Q: A phenylalanine sits among the charged side chains of a helix in my target, a short chain dehydrogenase-like proteobacteria domain-containing protein from Alphaproteobacteria. How does my 75-residue minibinder meet that site?

The target: MSDSAPAILRVERLPGPALDAAATFHAHWAQQVGNAAKGSEFVIVVMDPAPFDHADWRRAAARDLARAHPDNCINIVAGLEGAALARMVEFLGRAPAITGQYLPLADSAPCESGSDGRLGDDDTDG

The starting binder: NNIPSEVISVEMDFFYYTEKEAEKDINHIKKQMEKFFKTKAKKGKVKVEVELIGMEKVDDYGHYDFRYLIDIYIF

Predicted starting complex, target first:
């Protein structure tokens, strides 16, 4: 069990309106999650970020998928491609205490460098 | 060590009767996150902060939706 690779299911662009997105997810993607669960203890569903009016259906979907598959850990992550998404996906593939969660990643960037160095190059009053 | 190289922010929901039950789950997850993300830290240091940001009654039987913000600082 601990040696199986997690299944990563990338949900393609869903319709913009929340009702249509929920309908499309359940019509096409929910079965694919169930198929992935047959081969992996961990199933991680990756979605694009969405406005707040999608949060309720996404949370319900994550919880309902986990309830339907009690032998698996199934979670939904929403985020832009990048290091934060990749690290969270890897973490969830090793986190047996986490299932049924909808995890919208916030757009956060670390502070890396001093900001003053670039301002000196653009100073017009000198 | 005061400036993280990466910050990851997520929210989690737990459905329980009491905040104490939700705190047990979030603290367990915090420890898992600390262990995992420490392996990704260049300086071997992680800080995971959790904050209760919502508590909404979800039925007449006393269940609440406890929502937590989780910030993962990777150094």
């Amino acid at each position: 069990m601990s040696d199986s690779a997690p299944a990563i299911l990338r949900v393609e662009r869903l319709p913009g309106p929340a009702l249509d997105a929920a309908a499309t997810f359940h019509a096409h993607w929910a079965q694919q999650v169930g198929n992935a669960a047959k081969g992996s203890e961990f199933v991680i569903v990756v979605m694009d970020p969405a406005p707040f009016d999608h949060a309720d259906w996404r949370r319900a979907a994550a919880r309902d998928l986990a309830r339907a598959h009690p032998d698996n850990c199934i979670n939904i992550v929403a985020g832009l491609e990048g290091a934060a998404l990749a690290r969270m996906v890897e973490f969830l593939g090793r986190a047996p205490a986490i299932t049924g969660q909808y995890l919208p990643l916030a757009d956060s960037a670390p502070c890396e460098s001093g900001s003053d160095g670039r301002l000196g190059d653009d100073d017009t009053d000198g | 060590n005061n400036i993280p190289s990466e910050v990851i922010s997520v929210e989690m929901d737990f459905f329980y009767y009491t905040e104490k039950e939700a705190e047990k789950d979030i603290n367990h997850i915090k420890k898992q996150m600390e262990k995992f993300f420490k392996t990704k830290a260049k300086k071997g240091k992680v800080k995971v902060e959790v904050e209760l940001i919502g508590m909404e009654k979800v039925d007449d039987y006393g269940h609440y939706d406890f929502r937590y913000l989780i910030d993962i600082y990777i150094f």

A: All structures and outcomes here are computed, not measured. The binder's helix surrounds that residue, target Phe91, with Gln32, Met33, Phe36 and Phe37. Its first strand runs alongside target Gln101 to Ala106, while binder Glu6 and Lys40 form salt bridges with target Arg87 and Glu90, respectively.

Q: Characterise the effect of the binder swaps I3Y/S9V.

A: Neutral: predicted binding is about the same, so the start remains the current lead. Binder position 3 has no lasting contact either way. Position 9 hydrogen-bonds to target Ala106 through the backbone, which valine preserves. Elsewhere, a salt bridge appears and some packing is lost.

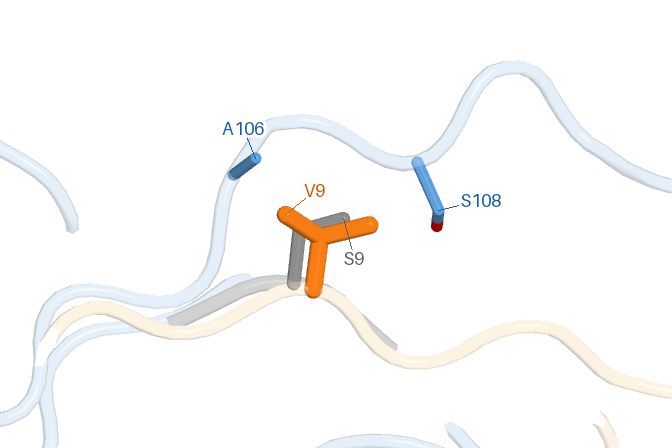
S9V near target Ala106 and Ser108, with the old side chain gray, the new one orange and target residues blue. Dashes in these pictures mark polar contacts in a single prediction; the text goes by what most predictions agree on, which may be fewer bonds.

Q: Suppose someone swaps in S5K/V10F. Is that an upgrade?

A: Yes, a predicted upgrade, and it becomes the current lead. Binder Val10 touches target Met88 and Leu105; Phe10 also reaches Leu103, and binder Ile8 and Phe37 now meet Met88 too. The ring probably fills this hydrophobic patch better, although its effect is not separated from that of Lys5, which stays off the interface.

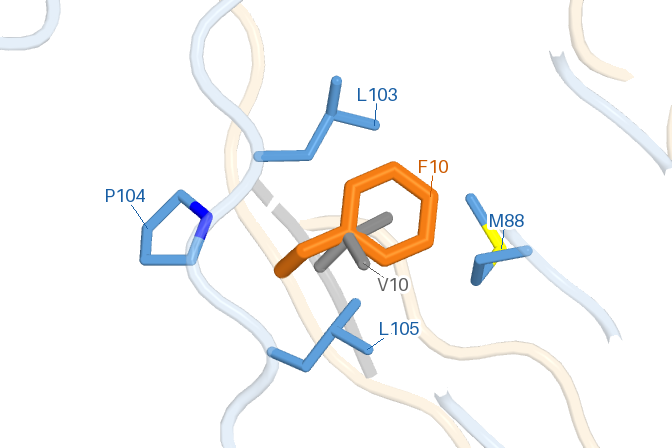
V10F beside target Met88, Leu103 and Leu105.

Q: Choose one label for Q32L/M55E: beneficial, detrimental or neutral.

A: Beneficial in the model, so both swaps carry forward. Binder Leu32 rests on target Phe91 as glutamine does, and a nonpolar side chain plausibly suits the ring better. Position 55, on the binder's second strand, has no steady partner. The pose also shifts, so the credit is uncertain.

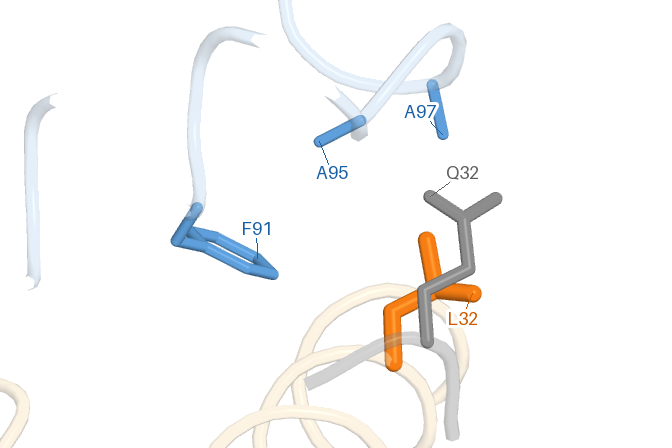
Q32L beside target Phe91, Ala95 and Ala97.

Q: Does S9L/F14N make the binder stick better?

A: No, predicted binding is worse. Binder Leu9 keeps the backbone bond to target Ala106 and adds packing there, but binder Ile8 loses target Arg87. At position 14, both residues only graze the target. These contacts do not clearly explain the decline.

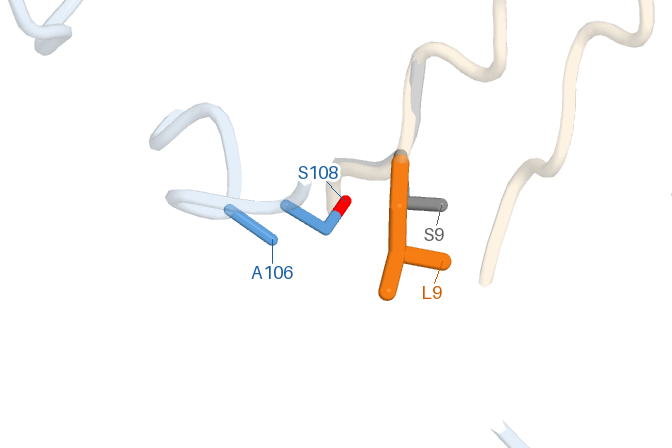
S9L near target Ala106 and Ser108, with the old binder laid onto the new pose.

Q: What is the effect of K5L/F36Q?

A: Unfavourable: modelled binding suffers. Binder Phe36 lies across target Glu90, Phe91 and Arg94. In a shifted pose, glutamine keeps Phe91 and hydrogen-bonds to the Arg94 backbone, apparently a poor exchange for the ring's broad coverage. Binder position 5 still makes no stable contact.

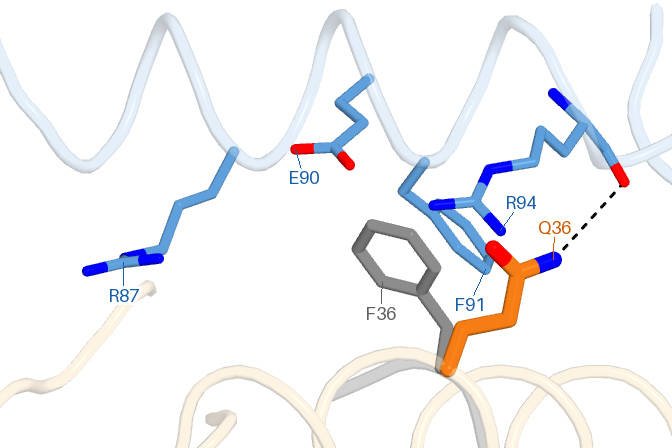
F36Q beside target Glu90, Phe91 and Arg94.

Q: Would F37V/R67V be an upgrade?

A: No, a large predicted downgrade, with no reliable placement of the binder. In the current lead, Phe37 touches target Arg87, Met88 and Phe91, while Arg67 on the third strand leans on target Arg59. Valine may be too short for either job.

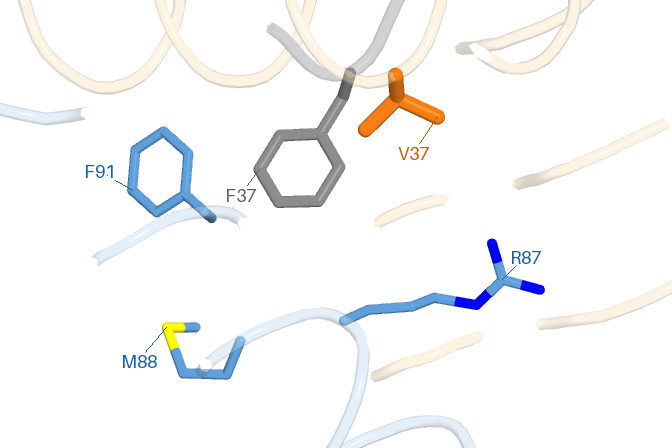
F37V beside target Arg87, Met88 and Phe91.

Q: Which label fits F10D/M33L?

A: Detrimental, strongly so in the prediction, which finds no trustworthy pose. Aspartate would bring a charge into the greasy patch of target Met88, Leu103 and Leu105, a likely penalty. Replacing binder Met33, which touches target Phe91, may contribute.

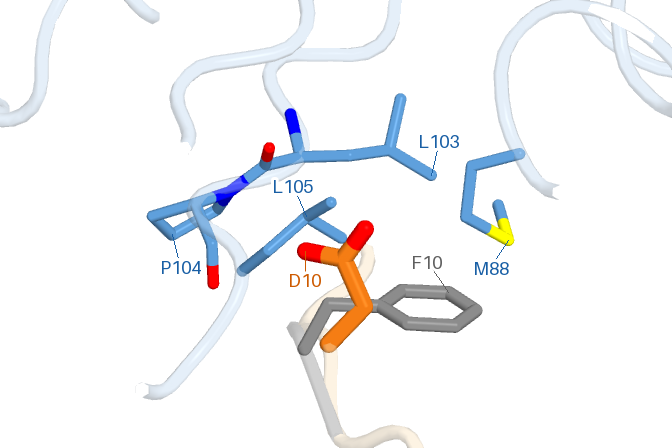
F10D near target Met88, Leu103 and Leu105, with the variant laid onto the earlier pose.

Q: Does K5F/F10L improve the grip?

A: No, computed binding is far worse. Binder Leu10 keeps target Met88 but misses Leu103 and Leu105, while binder Phe5 merely brushes target Arg87. The pose moves, and binder Glu6 and Ile8 lose packing. Position 10 seems to need reach as well as hydrophobicity.

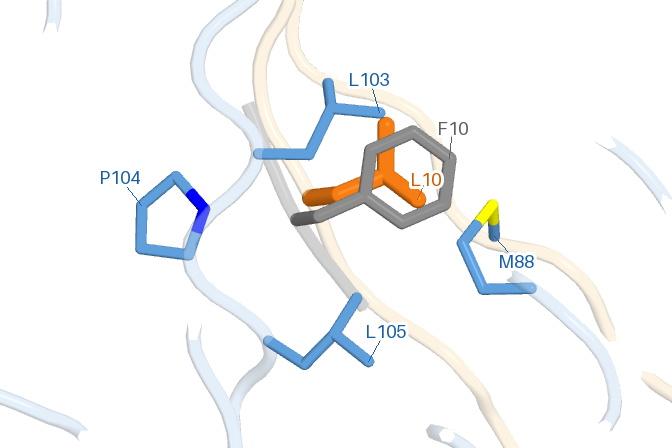
F10L beside target Met88, Leu103 and Leu105.

Q: Characterise D13S/R67W.

A: Unfavourable: binding is expected to suffer. Binder Ser13 retains the backbone bond to target Gln101 and adds a hydrogen bond to target Arg63. Binder Trp67 still rests on target Arg59, without arginine's like charge. Both look helpful, so the contacts leave this result unexplained.

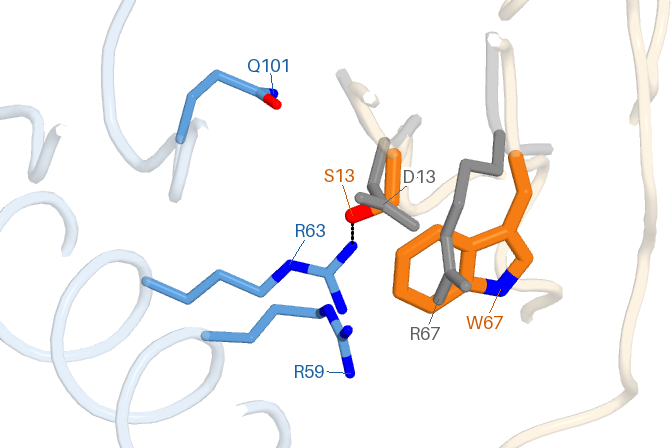
D13S/R67W near target Arg59, Arg63 and Gln101.

Q: Suppose the design carries D13A/I74S. An upgrade?

A: No, a steep downgrade in the model. Binder Ala13 keeps the backbone bond to target Gln101, but Ser74 gives up a faint touch on target Arg87, and binder Ile8 loses target Arg87 and Met88. Removing an acid near target arginines could matter, as could weaker support for the binder's sheet.

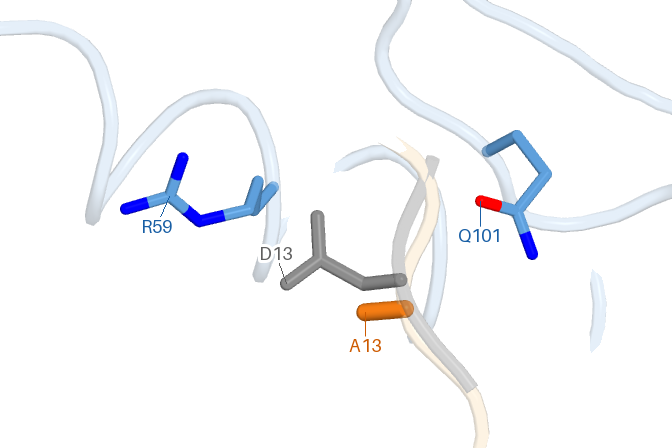
D13A near target Arg59 and Gln101.

Q: Is E11G/R67K beneficial, detrimental or neutral?

A: Detrimental, by prediction. Binder Glu11 sits against target Pro104, whereas glycine only skims that strand and may loosen the binder's own. Binder Lys67 keeps a positive charge near target Arg59 while losing arginine's packing. Either swap could be responsible.

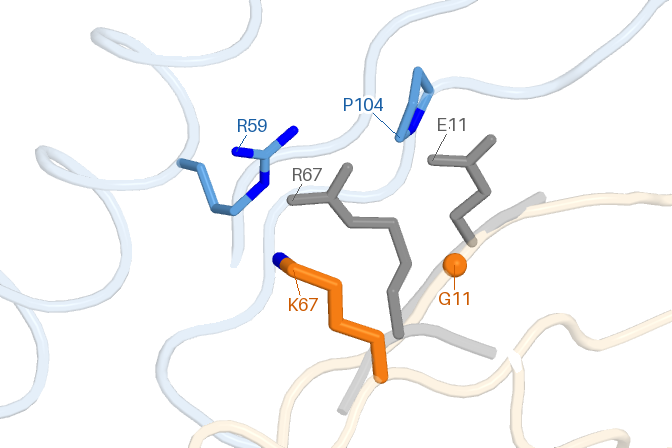
E11G/R67K near target Arg59 and Pro104.

Q: Does G54L/I74L help the binder stick?

A: Yes, predicted binding improves, making this the current lead. Binder position 54 stays off the interface, and Leu74, like isoleucine, hardly reaches target Arg87. The benefit looks indirect: binder Glu11 gains a salt bridge to target Arg59, binder Phe14 settles against target Gln101, and binder Lys40 no longer holds its charge close to Arg87's.

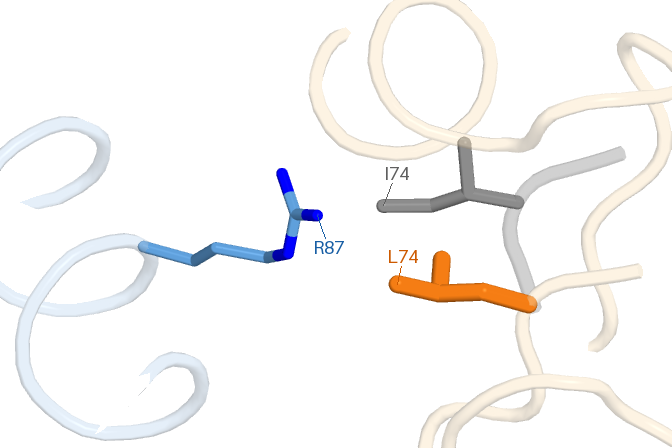
I74L near target Arg87.

Q: How would you characterise D13T/I29R?

A: Very unfavourable: modelled binding suffers badly, and the pose is uncertain. In the current lead, Asp13 meets target Arg59 and Gln101, and Ile29 touches target Ile98. Losing an acid beside an arginine and putting a charge against an isoleucine are both plausible causes.

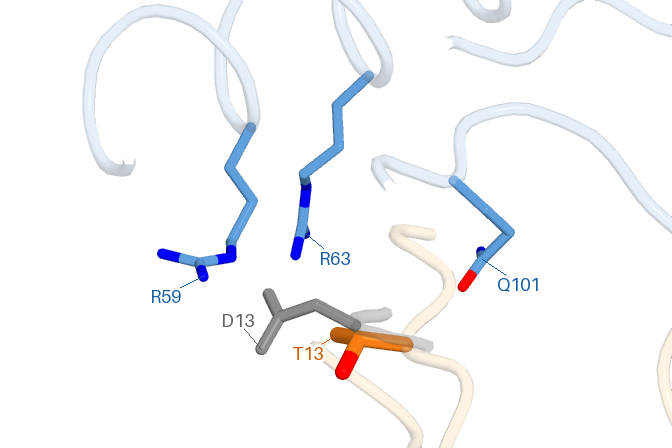
D13T near target Arg59, Arg63 and Gln101.

Q: Would swapping in F10P/F15D be an upgrade?

A: No, a major computed downgrade, without a dependable pose. Proline removes the binder's ring from the target Met88 patch and, lacking a backbone NH, may distort the strand. The other swap removes the binder ring that rests on target Arg63.

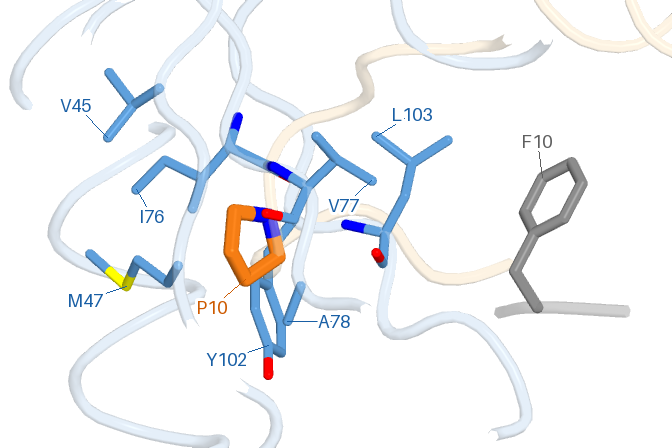
F10P with target residues including Tyr102 and Leu103, the variant laid onto the earlier pose.

Q: Pick a label for F10N/F36I.

A: Detrimental, heavily, and the model cannot place the binder with confidence. Polar asparagine probably suits target Met88, Leu103 and Leu105 poorly, and isoleucine may not span target Glu90, Phe91 and Arg94. The two effects cannot be separated.

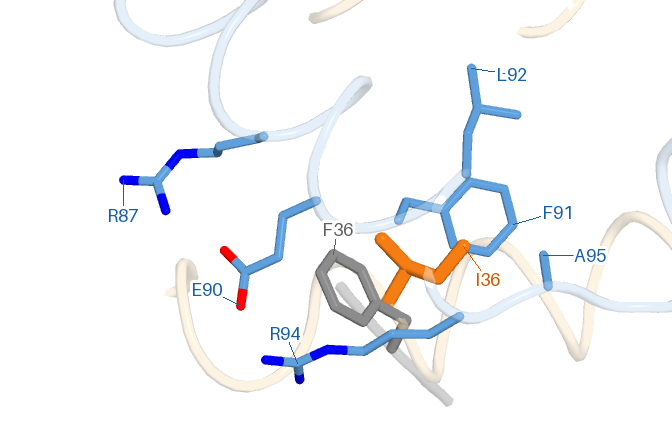
F36I near target Glu90, Phe91 and Arg94, with the variant laid onto the earlier pose.

Q: Does P4N/F14N make it bind better?

A: No, predicted binding is much worse. Position 4, in a binder loop, has no regular contact before or after. Binder Asn14 only grazes target Gln101, where phenylalanine packs; the pose shifts, and binder Glu11 loses its bridge to target Arg59. Both designs with F14N decline, which suggests the ring matters, though neither isolates it.

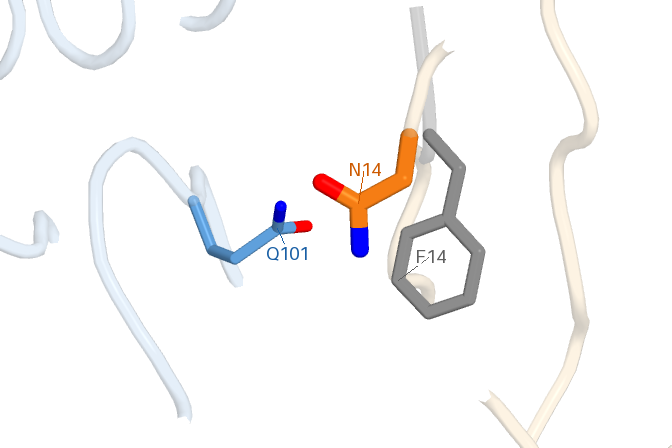
F14N near target Gln101, with the old binder laid onto the new pose.

Q: Characterise the effect of I3N/M33W.

A: Unfavourable: computed binding falls sharply. Binder Trp33 keeps target Phe91 and adds Met88, but binder Phe37 loses Phe91 and binder Phe14 loses target Gln101. Binder position 3 remains unengaged. The bulky tryptophan may crowd its neighbours.

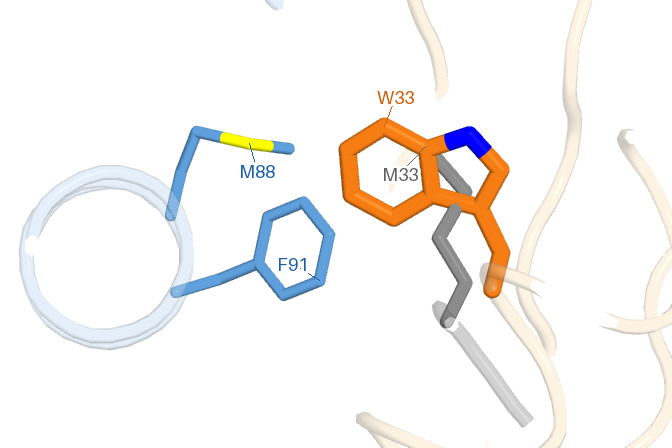
M33W beside target Met88 and Phe91.

Q: Which design comes out best overall?

A: The one combining S5K/V10F, Q32L/M55E and G54L/I74L. It is predicted to bind far better than the start, with a confidently modelled interface.

Its sequence: NNIPKEVISFEMDFFYYTEKEAEKDINHIKKLMEKFFKTKAKKGKVKVEVELILEEKVDDYGHYDFRYLIDIYLF

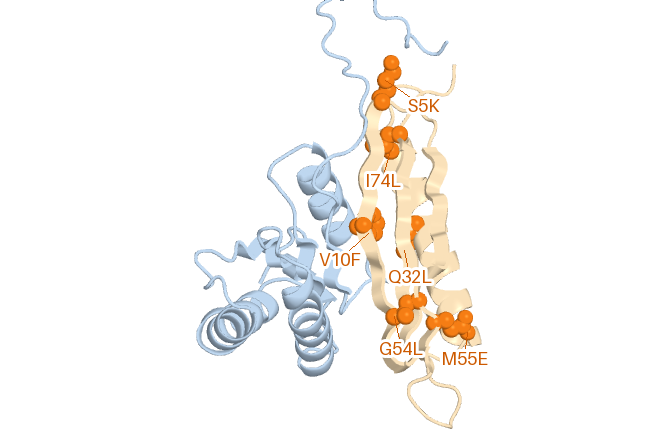
The final complex, with the target pale blue, the binder pale orange and side chains that differ from the start as orange spheres.

Q: What does this target want from a binder?

A: The predictions favour a strand and a helix sharing a hydrophobic surface. On the strand, they favour Phe10 against target Met88, Leu103 and Leu105, backbone hydrogen bonds from positions 9 and 13, and rings at 14 and 15 against target Gln101 and Arg63. On the helix, they favour nonpolar Leu32, Met33, Phe36 and Phe37 around target Phe91, with Ile29 on target Ile98. At the rim, binder Glu6, Glu11 and Lys40 pair with target Arg87, Arg59 and Glu90, respectively.

They disfavour smaller or polar residues at binder position 10, loss of the rings at 14, 15, 36 or 37, tryptophan at 33, arginine at 29 and glycine at 11. Every design replacing binder Asp13 or Arg67 also fares worse, even when its contacts look tidier. Because the swaps come in pairs, each single-position preference remains an inference.